Shaping a nanobody against a bacterial DUF433 protein

A small helical alanine was the most distinctive residue of the site on this target, a bacterial DUF433 domain-containing protein. A tryptophan of the starting nanobody both rested on it and hydrogen-bonded to its backbone. Every structure and outcome described here was computed, and none was checked by experiment.

Target sequence: MDFSKIITLEPGKRSGKPCIRGIRITVYDVLSYLASGMTTEEILEDFPDLKKEDVLACLSYVAQAGQQEIN

Starting nanobody: QVQLVESGGALVQPGGSLRLSCAASGFTIIIAIMRWYRQAPGKEREWVAGIVSAIDLTSYEDSVEGRFTISRDDARNTVYLQMNSLKPEDTAVYYCAALLLSPGGSIEDYWGQGTQVTVSS

Predicted complex (target, then binder):
Amino acid sequence: MDFSKIITLEPGKRSGKPCIRGIRITVYDVLSYLASGMTTEEILEDFPDLKKEDVLACLSYVAQAGQQEIN
Amino acid sequence: QVQLVESGGALVQPGGSLRLSCAASGFTIIIAIMRWYRQAPGKEREWVAGIVSAIDLTSYEDSVEGRFTISRDDARNTVYLQMNSLKPEDTAVYYCAALLLSPGGSIEDYWGQGTQVTVSS
């Protein structure tokens, strides 16, 4: 699945950190929510601007970053 | 097949220390969000700590922060929970969990069998 349309680098937003669909929530924000034990349902309920595909994109980001670290 | 195997649970005195291990197979831990949970008798399971290995992100539940440390050993494909200054309220079955994106594109949440930690004088 190509998540490049979901994860964006937005000048002037969150210091250029990877954002989700141009909204101010970063990939790192979502990853911190997941790491802190929130379920996907809890995240979507608490952050209505997020969609399930956004959480999928964040997990894909982790997998790609991890693959780069292995290499 | 994905498998998570916890170990290191024991009976310890208050103030003691213990290190739990979670050995993973079927995936490499660096592509996942790894978490520790615990469940005391008669209580709901609660989150304890989490790590996103690929970006060095760690997070802790308030009552354990400063006492517990989550870490990883990528060569052994293992996540650890170092527990210091143990208290009777830390008594629980501790579970390792892995959250990852499957090759089929679905979010998968895998769990180990648990390891018992008992803190009692």

Residues are numbered sequentially along each chain, not by an antibody scheme. The alanine was target Ala35, and its partner was framework Trp47. The binder's three variable loops covered a largely nonpolar helical surface. CDR1 reached target Leu34, Ala35, Leu59, Ala63, Gly66 and Ile70; CDR2 met target Tyr28, Leu31, Ser32, Val62 and Ala65; and CDR3 lay on target Leu34, Leu56, Leu59 and Ser60. All changes were made in the binder, and each mutant was built from, and compared with, the working design, meaning the best one so far.

1. Ala54Val/Gly105Leu enlarged two small residues. Ala54 in CDR2 had rested on target Ala65, while Gly105 in CDR3 had only grazed target Leu56. The pair was predicted to improve binding and became part of the working design. Val54 covered target Val62 as well as Ala65, although binder Val52 lost its contact with Val62, and Leu105 reached target Met1 and Phe3. Both changes probably buried more nonpolar surface, but their contributions could not be separated.

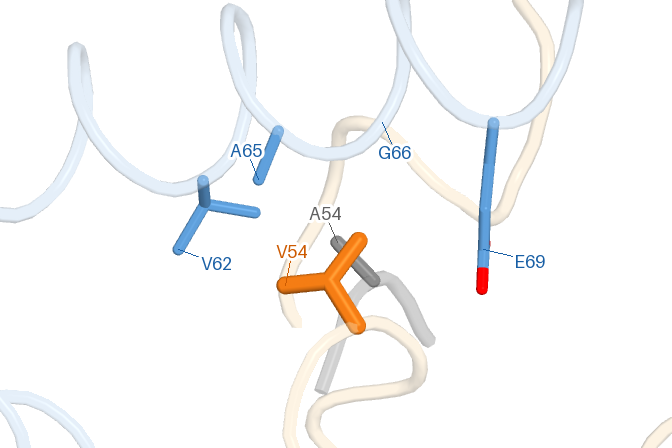
Ala54Val beside target Val62, Ala65, Gly66 and Glu69, with the old side chain gray, the new one orange and target residues blue. Here and below, any dashes link polar atoms that lie close in one sampled model; a bond that most other predictions lack is treated as absent in the text.

2. In Ile30Tyr/Ile55Thr/Leu101Ser/Leu105Tyr, four aliphatic residues gave way to hydroxyl-bearing ones. On the target, Ile30 had touched Gly66 and Ile70; Ile55, Tyr28 and Leu31; Leu101, Leu59 and Ser60; and Leu105, Met1 and Phe3. The mutant scored far below the working design. Tyr30 added target Glu69 and Tyr105 hydrogen-bonded to the Met1 backbone, but the changed residues let go of Leu31, Ser60 and Phe3. The lost packing may have outweighed the gains.

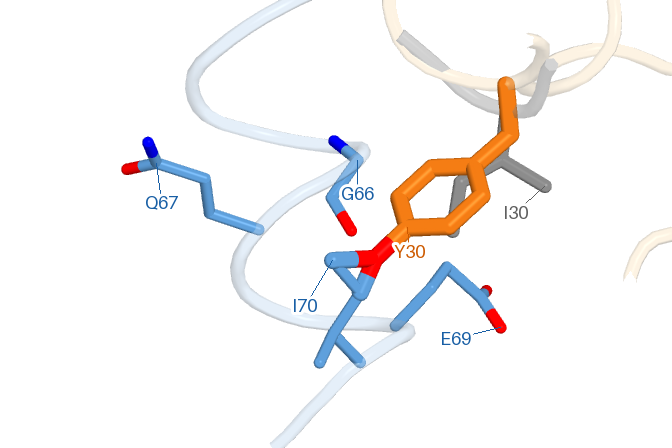
Ile30Tyr with target Gly66, Gln67, Glu69 and Ile70.

3. Thr28Trp/Ala32Trp/Leu57Gln/Ile107Leu involved all three loops. Thr28 had contacted target Ile70, Ala32 had brushed Val62, Leu57 had lain on Ser32, and Ile107 on Leu56 and Leu59. The combination was predicted to bind much worse. Trp28 and Leu107 kept the old partners, Trp32 met target Ala63, and Gln57 hydrogen-bonded to Ser32. Binder Ile30 left target Gly66 while Ile31 gained Ile70, so two tryptophans may have crowded CDR1, though the contacts did not explain so large a drop.

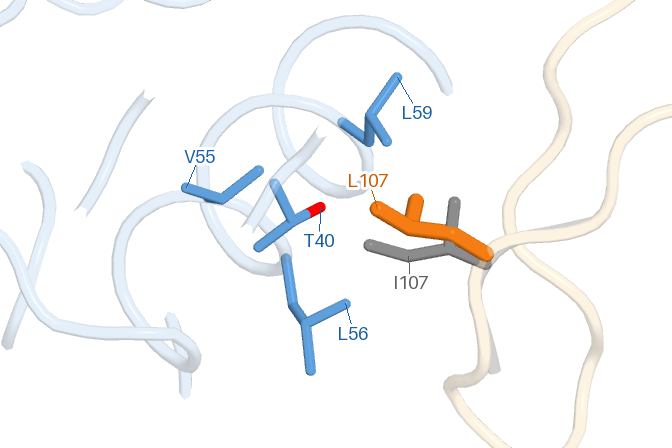
Ile107Leu among target Thr40, Val55, Leu56 and Leu59.

4. Leu105Tyr/Ile107Asp altered CDR3, where Leu105 had covered target Met1 and Phe3, and Ile107 target Leu56 and Leu59. The changes were predicted to destabilize the complex greatly. No reliable binding arrangement emerged, so there were no new contacts to read. Burying a carboxylate against leucines would strip it of water without offering a polar partner, which made Asp107 a plausible cause, although Tyr105 could have contributed.

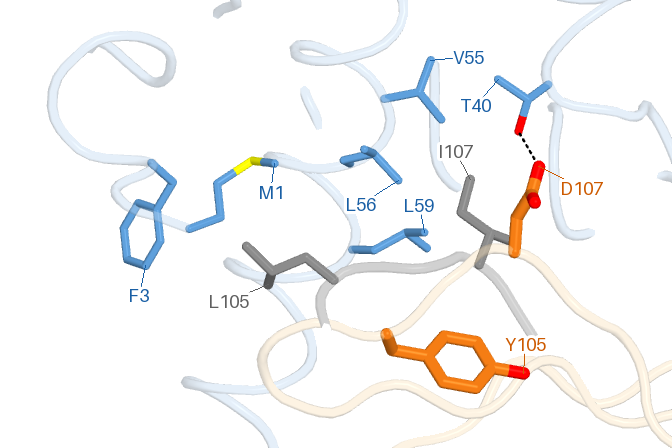
Ile107Asp and Leu105Tyr with target Met1, Phe3, Leu56 and Leu59.

5. Ile33Phe/Ile55Leu kept both positions hydrophobic. Ile33 in CDR1 had sat among target Leu34, Ala35 and Leu59, and Ile55 in CDR2 against target Tyr28 and Leu31. This mutant scored far below the working design and could not be placed with confidence. Shape probably mattered: a rigid ring might not have fitted at position 33, or leucine's different branching might not have suited position 55.

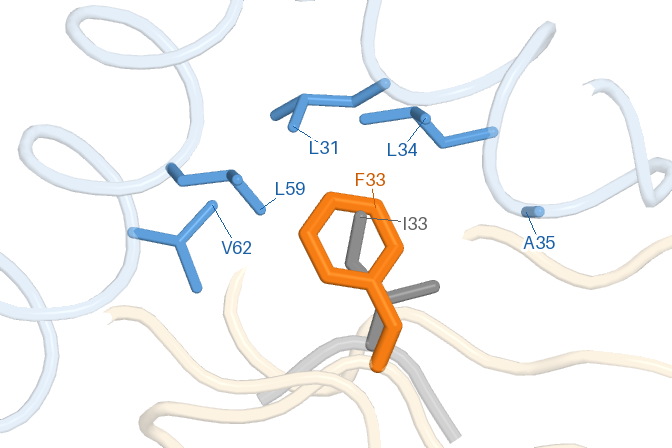
Ile33Phe among target Leu31, Leu34, Ala35, Leu59 and Val62.

6. Ile31Tyr/Ala32Leu/Ile55Tyr/Ile107Trp enlarged four side chains. On the target, Ile31 had met Ala63 and Gly66; Ala32, marginally, Val62; Ile55, Tyr28 and Leu31; and Ile107, Leu56 and Leu59. The set was predicted to impair binding severely. Its position on the target was uncertain. The added bulk, including three aromatic side chains, may have held the loops away from the helices.

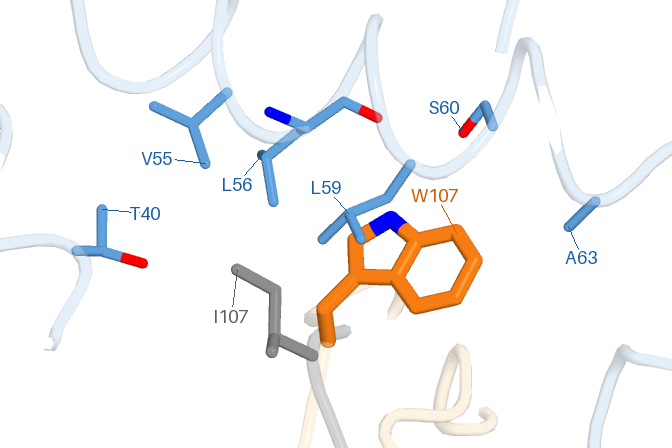
Ile107Trp near target Val55, Leu56, Leu59 and Ser60.

7. Ile30Leu moved a methyl branch in a CDR1 residue that had touched target Gly66 and Ile70. This single change was predicted to stabilize the complex and was carried forward. Leu30 retained only Gly66, but binder Val52 regained target Val62 and binder Val54 picked up Gly66. The benefit therefore seemed indirect, with leucine perhaps letting CDR2 settle closer to the helix.

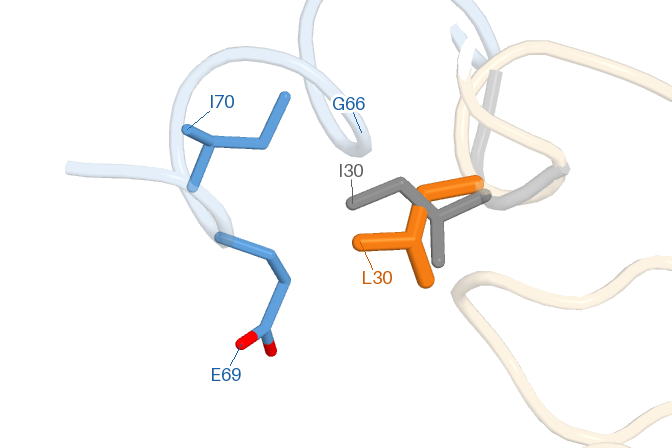
Ile30Leu beside target Gly66, Glu69 and Ile70.

8. Ile31Arg/Ile33Asn/Arg35Ser/Ile107Leu fell mostly in CDR1. Ile31 had lain on target Ala63 and Gly66, Ile33 on Leu34, Ala35 and Leu59, Arg35 on Ala35, and Ile107 on Leu56 and Leu59. The mutant was predicted to bind far worse, and it yielded no trustworthy pose. Arginine and asparagine need hydrogen-bond partners when buried, and the nonpolar patches facing positions 31 and 33 probably offered too few.

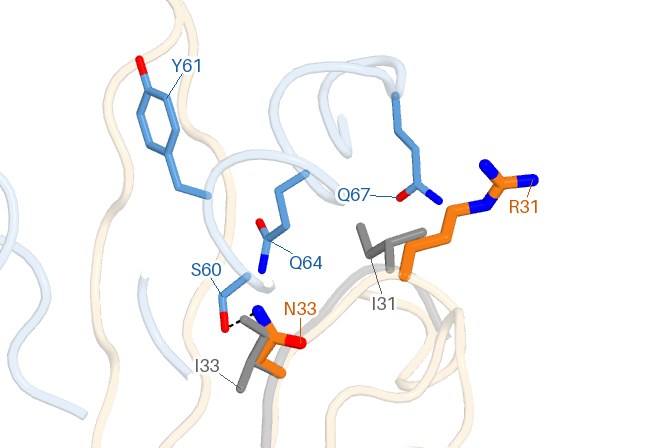
Ile33Asn and Ile31Arg near target Ser60, Tyr61, Gln64 and Gln67, with the old binder overlaid on the new pose.

9. Leu101His replaced a CDR3 leucine that had rested on target Leu59 and Ser60. On its own, it was predicted to be very harmful. Yet His101 kept both partners and added target Leu56, while binder Leu99 gained Leu59. Lost contacts thus could not explain the result. More likely, a polar imidazole was a poor chemical match for the target's leucines, however closely it touched them.

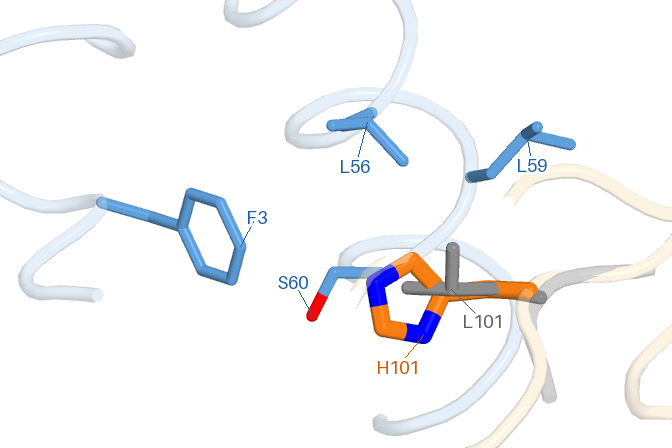
Leu101His with target Phe3, Leu56, Leu59 and Ser60.

10. Ile31Glu/Val54Ile changed two residues facing the same target helix, Ile31 at Ala63 and Gly66, and Val54 at Val62, Ala65 and Gly66. The pair scored below the working design. Those contacts all survived, Glu31 added a hydrogen bond to target Gln67, and Ile54 reached target Glu69. The new bond may not have repaid the partial burial of a charge, or isoleucine may have been too large.

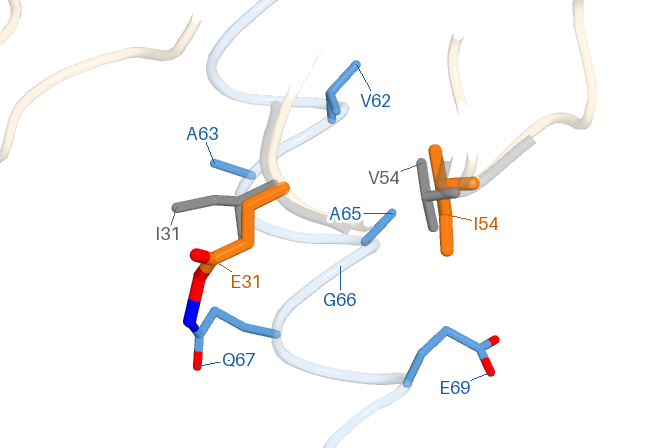
Val54Ile and Ile31Glu along target Val62, Ala63, Ala65, Gly66, Gln67 and Glu69.

11. Ile33Val shortened by one carbon the side chain lying among target Leu34, Ala35 and Leu59. It was predicted to be harmless but offered no clear gain, so isoleucine stayed. Val33 held Leu34 and Ala35 and no longer reached Leu59. That contact appeared dispensable, perhaps because binder Leu101 and Ile107 also covered the same leucine.

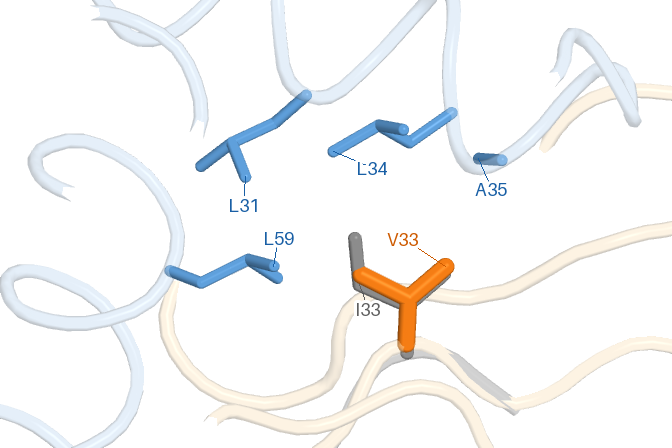
Ile33Val beside target Leu31, Leu34, Ala35 and Leu59.

12. Thr28Ser/Ser53Pro/Leu100Ile/Asp109Glu was spread over the three loops. Thr28 had touched target Ile70, and the other three had no consistent target partner. The mutant was predicted to bind better, and all four changes entered the working design. Ser28 still met Ile70, and the others still made no lasting contact. The unchanged binder Arg35, however, traded packing on target Ala35 for Gly37 and gained a hydrogen bond to the Met38 backbone. A subtle adjustment of loop shape was a possible cause, with no single change identifiable as responsible.

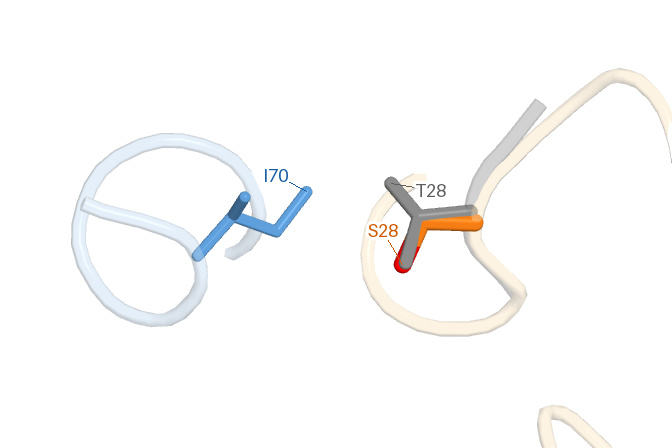
Thr28Ser next to target Ile70.

13. Ser59Gln lengthened a CDR2 residue that had only skimmed target Ala35 and Ser36. It scored about level with the working design and was not kept. Gln59 lay against target Ser32, Ala35 and Ser36, but the extra packing may have been offset by the cost of immobilizing a flexible polar side chain.

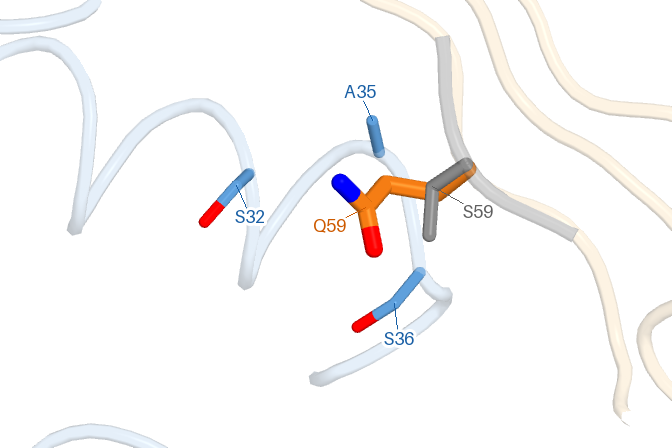
Ser59Gln with target Ser32, Ala35 and Ser36.

14. In Arg35Lys/Gly50Ala/Ile51Lys/Ile107Ala, the original arginine had hydrogen-bonded to the backbone of target Leu34 and Met38 and leaned on Gly37. Gly50 and Ile51 had grazed target Ala35, and Ile107 had covered Leu56 and Leu59. Together the changes were predicted to impair binding. Lys35 kept only the Leu34 bond, Ala50 pressed on Ala35, and Lys51 found no stable partner. Ala107 scarcely reached its leucines, and binder Leu105 lost target Phe3. Thinner CDR3 packing and the loss of arginine's broad, bridging tip were both reasonable explanations.

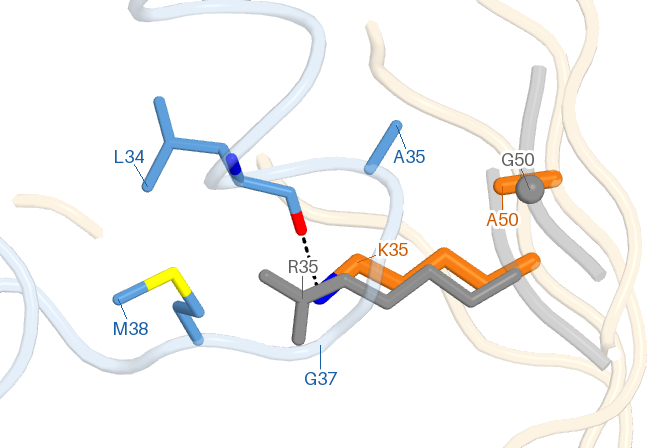
Arg35Lys and Gly50Ala near target Leu34, Ala35, Gly37 and Met38.

15. Arg35Leu/Gly50Asp/Leu99Lys/Ile107Val again replaced the arginine that had engaged target Leu34, Gly37 and Met38. Gly50 had lightly touched target Ala35, Leu99 had met Leu34, and Ile107 had met Leu56 and Leu59. The mutant was predicted to destabilize the complex severely, leaving no dependable binding geometry. A leucine side chain could not supply arginine's hydrogen bonds, and two new charges facing a nonpolar patch probably added to the cost.

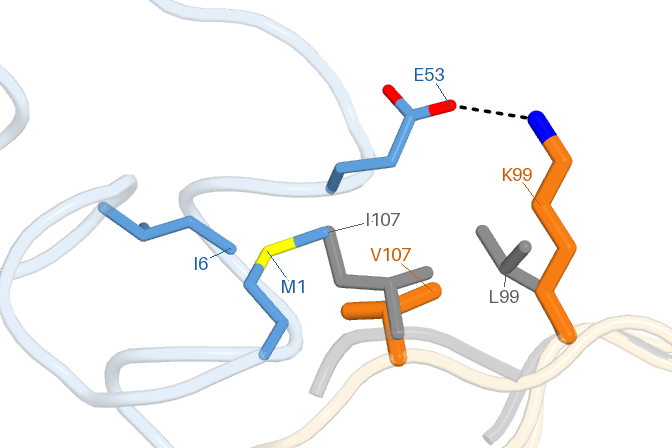
Ile107Val and Leu99Lys near target Met1, Ile6 and Glu53, with the old binder overlaid on the new pose.

16. Ser28Trp/Val54Gln changed the serine beside target Ile70 and the valine on target Val62, Ala65 and Gly66. The pair was predicted to be harmful. Trp28 still touched only Ile70. Gln54 kept Ala65 and hydrogen-bonded to target Glu69 and the Gly66 backbone, but it gave up Val62, and binder Leu30 lost Gly66. Such hydrogen bonds compete with water and may have been worth less than the packing they replaced, though the tryptophan's effect was not isolated.

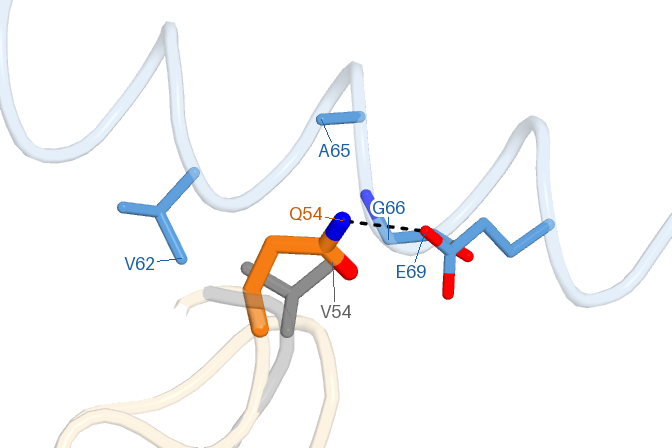
Val54Gln with target Val62, Ala65, Gly66 and Glu69.

17. Leu30Ser/Ile31Leu/Arg35Tyr/Leu101Ile altered CDR1 and CDR3. On the target, Leu30 had contacted Gly66; Ile31, Ala63 and Gly66; Arg35, Leu34, Gly37 and Met38; and Leu101, Leu59 and Ser60. The result scored far below the working design. Ser30 kept Gly66, Leu31 added Gln67 and Ile70, and Ile101 exchanged Ser60 for Leu56. Tyr35 lay on Leu34 and Ala35 and kept the Leu34 bond, but not the one to Met38. Binder Leu99 also lost target Leu34, and binder Asp74 approached the like-charged target Glu69. Those losses and that repulsion may all have contributed.

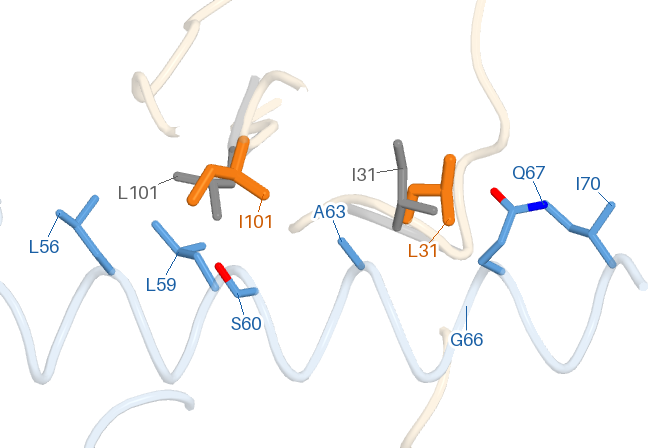
Ile31Leu and Leu101Ile with target Leu56, Leu59, Ser60, Ala63, Gly66, Gln67 and Ile70.

The best design overall was mutant 12, which carried Thr28Ser/Ile30Leu/Ser53Pro/Ala54Val/Leu100Ile/Gly105Leu/Asp109Glu relative to the start. It was predicted to bind far better than the starting nanobody, and its interface was modelled with confidence.

Final nanobody: QVQLVESGGALVQPGGSLRLSCAASGFSILIAIMRWYRQAPGKEREWVAGIVPVIDLTSYEDSVEGRFTISRDDARNTVYLQMNSLKPEDTAVYYCAALILSPGLSIEEYWGQGTQVTVSS

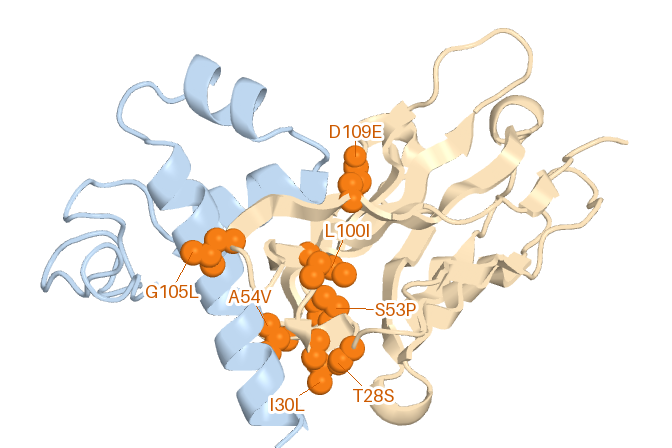
The whole final complex, with the target pale blue, the binder pale orange and side chains that differ from the start as orange spheres.

The predictions favored medium-sized aliphatic side chains over most of this site. In CDR3, these were Leu99 on target Leu34, Leu101 and Ile107 around target Leu56, Leu59 and Ser60, and Leu105 on target Met1 and Phe3. Binder Leu30, Ile31, Val52 and Val54 lined the target helix from Val62 to Gly66, while binder Ile55 and Leu57 covered target Tyr28 and Ser32. Binder position 33 accepted either isoleucine or valine. The favored hydrogen bonds went to the target's backbone, from Trp47 to Ala35 and from Arg35 to Leu34 and Met38.

The predictions disfavored polar or charged replacements for the aliphatic residues, most clearly histidine at binder position 101. Mutants that added large aromatic residues or replaced Arg35 or Ile107 also scored below the working design, although those changes always came with others. Extra contacts and hydrogen bonds were no guarantee of a gain, and the computed preference was for nonpolar side chains of fitting size and branching, with the backbone bonds preserved.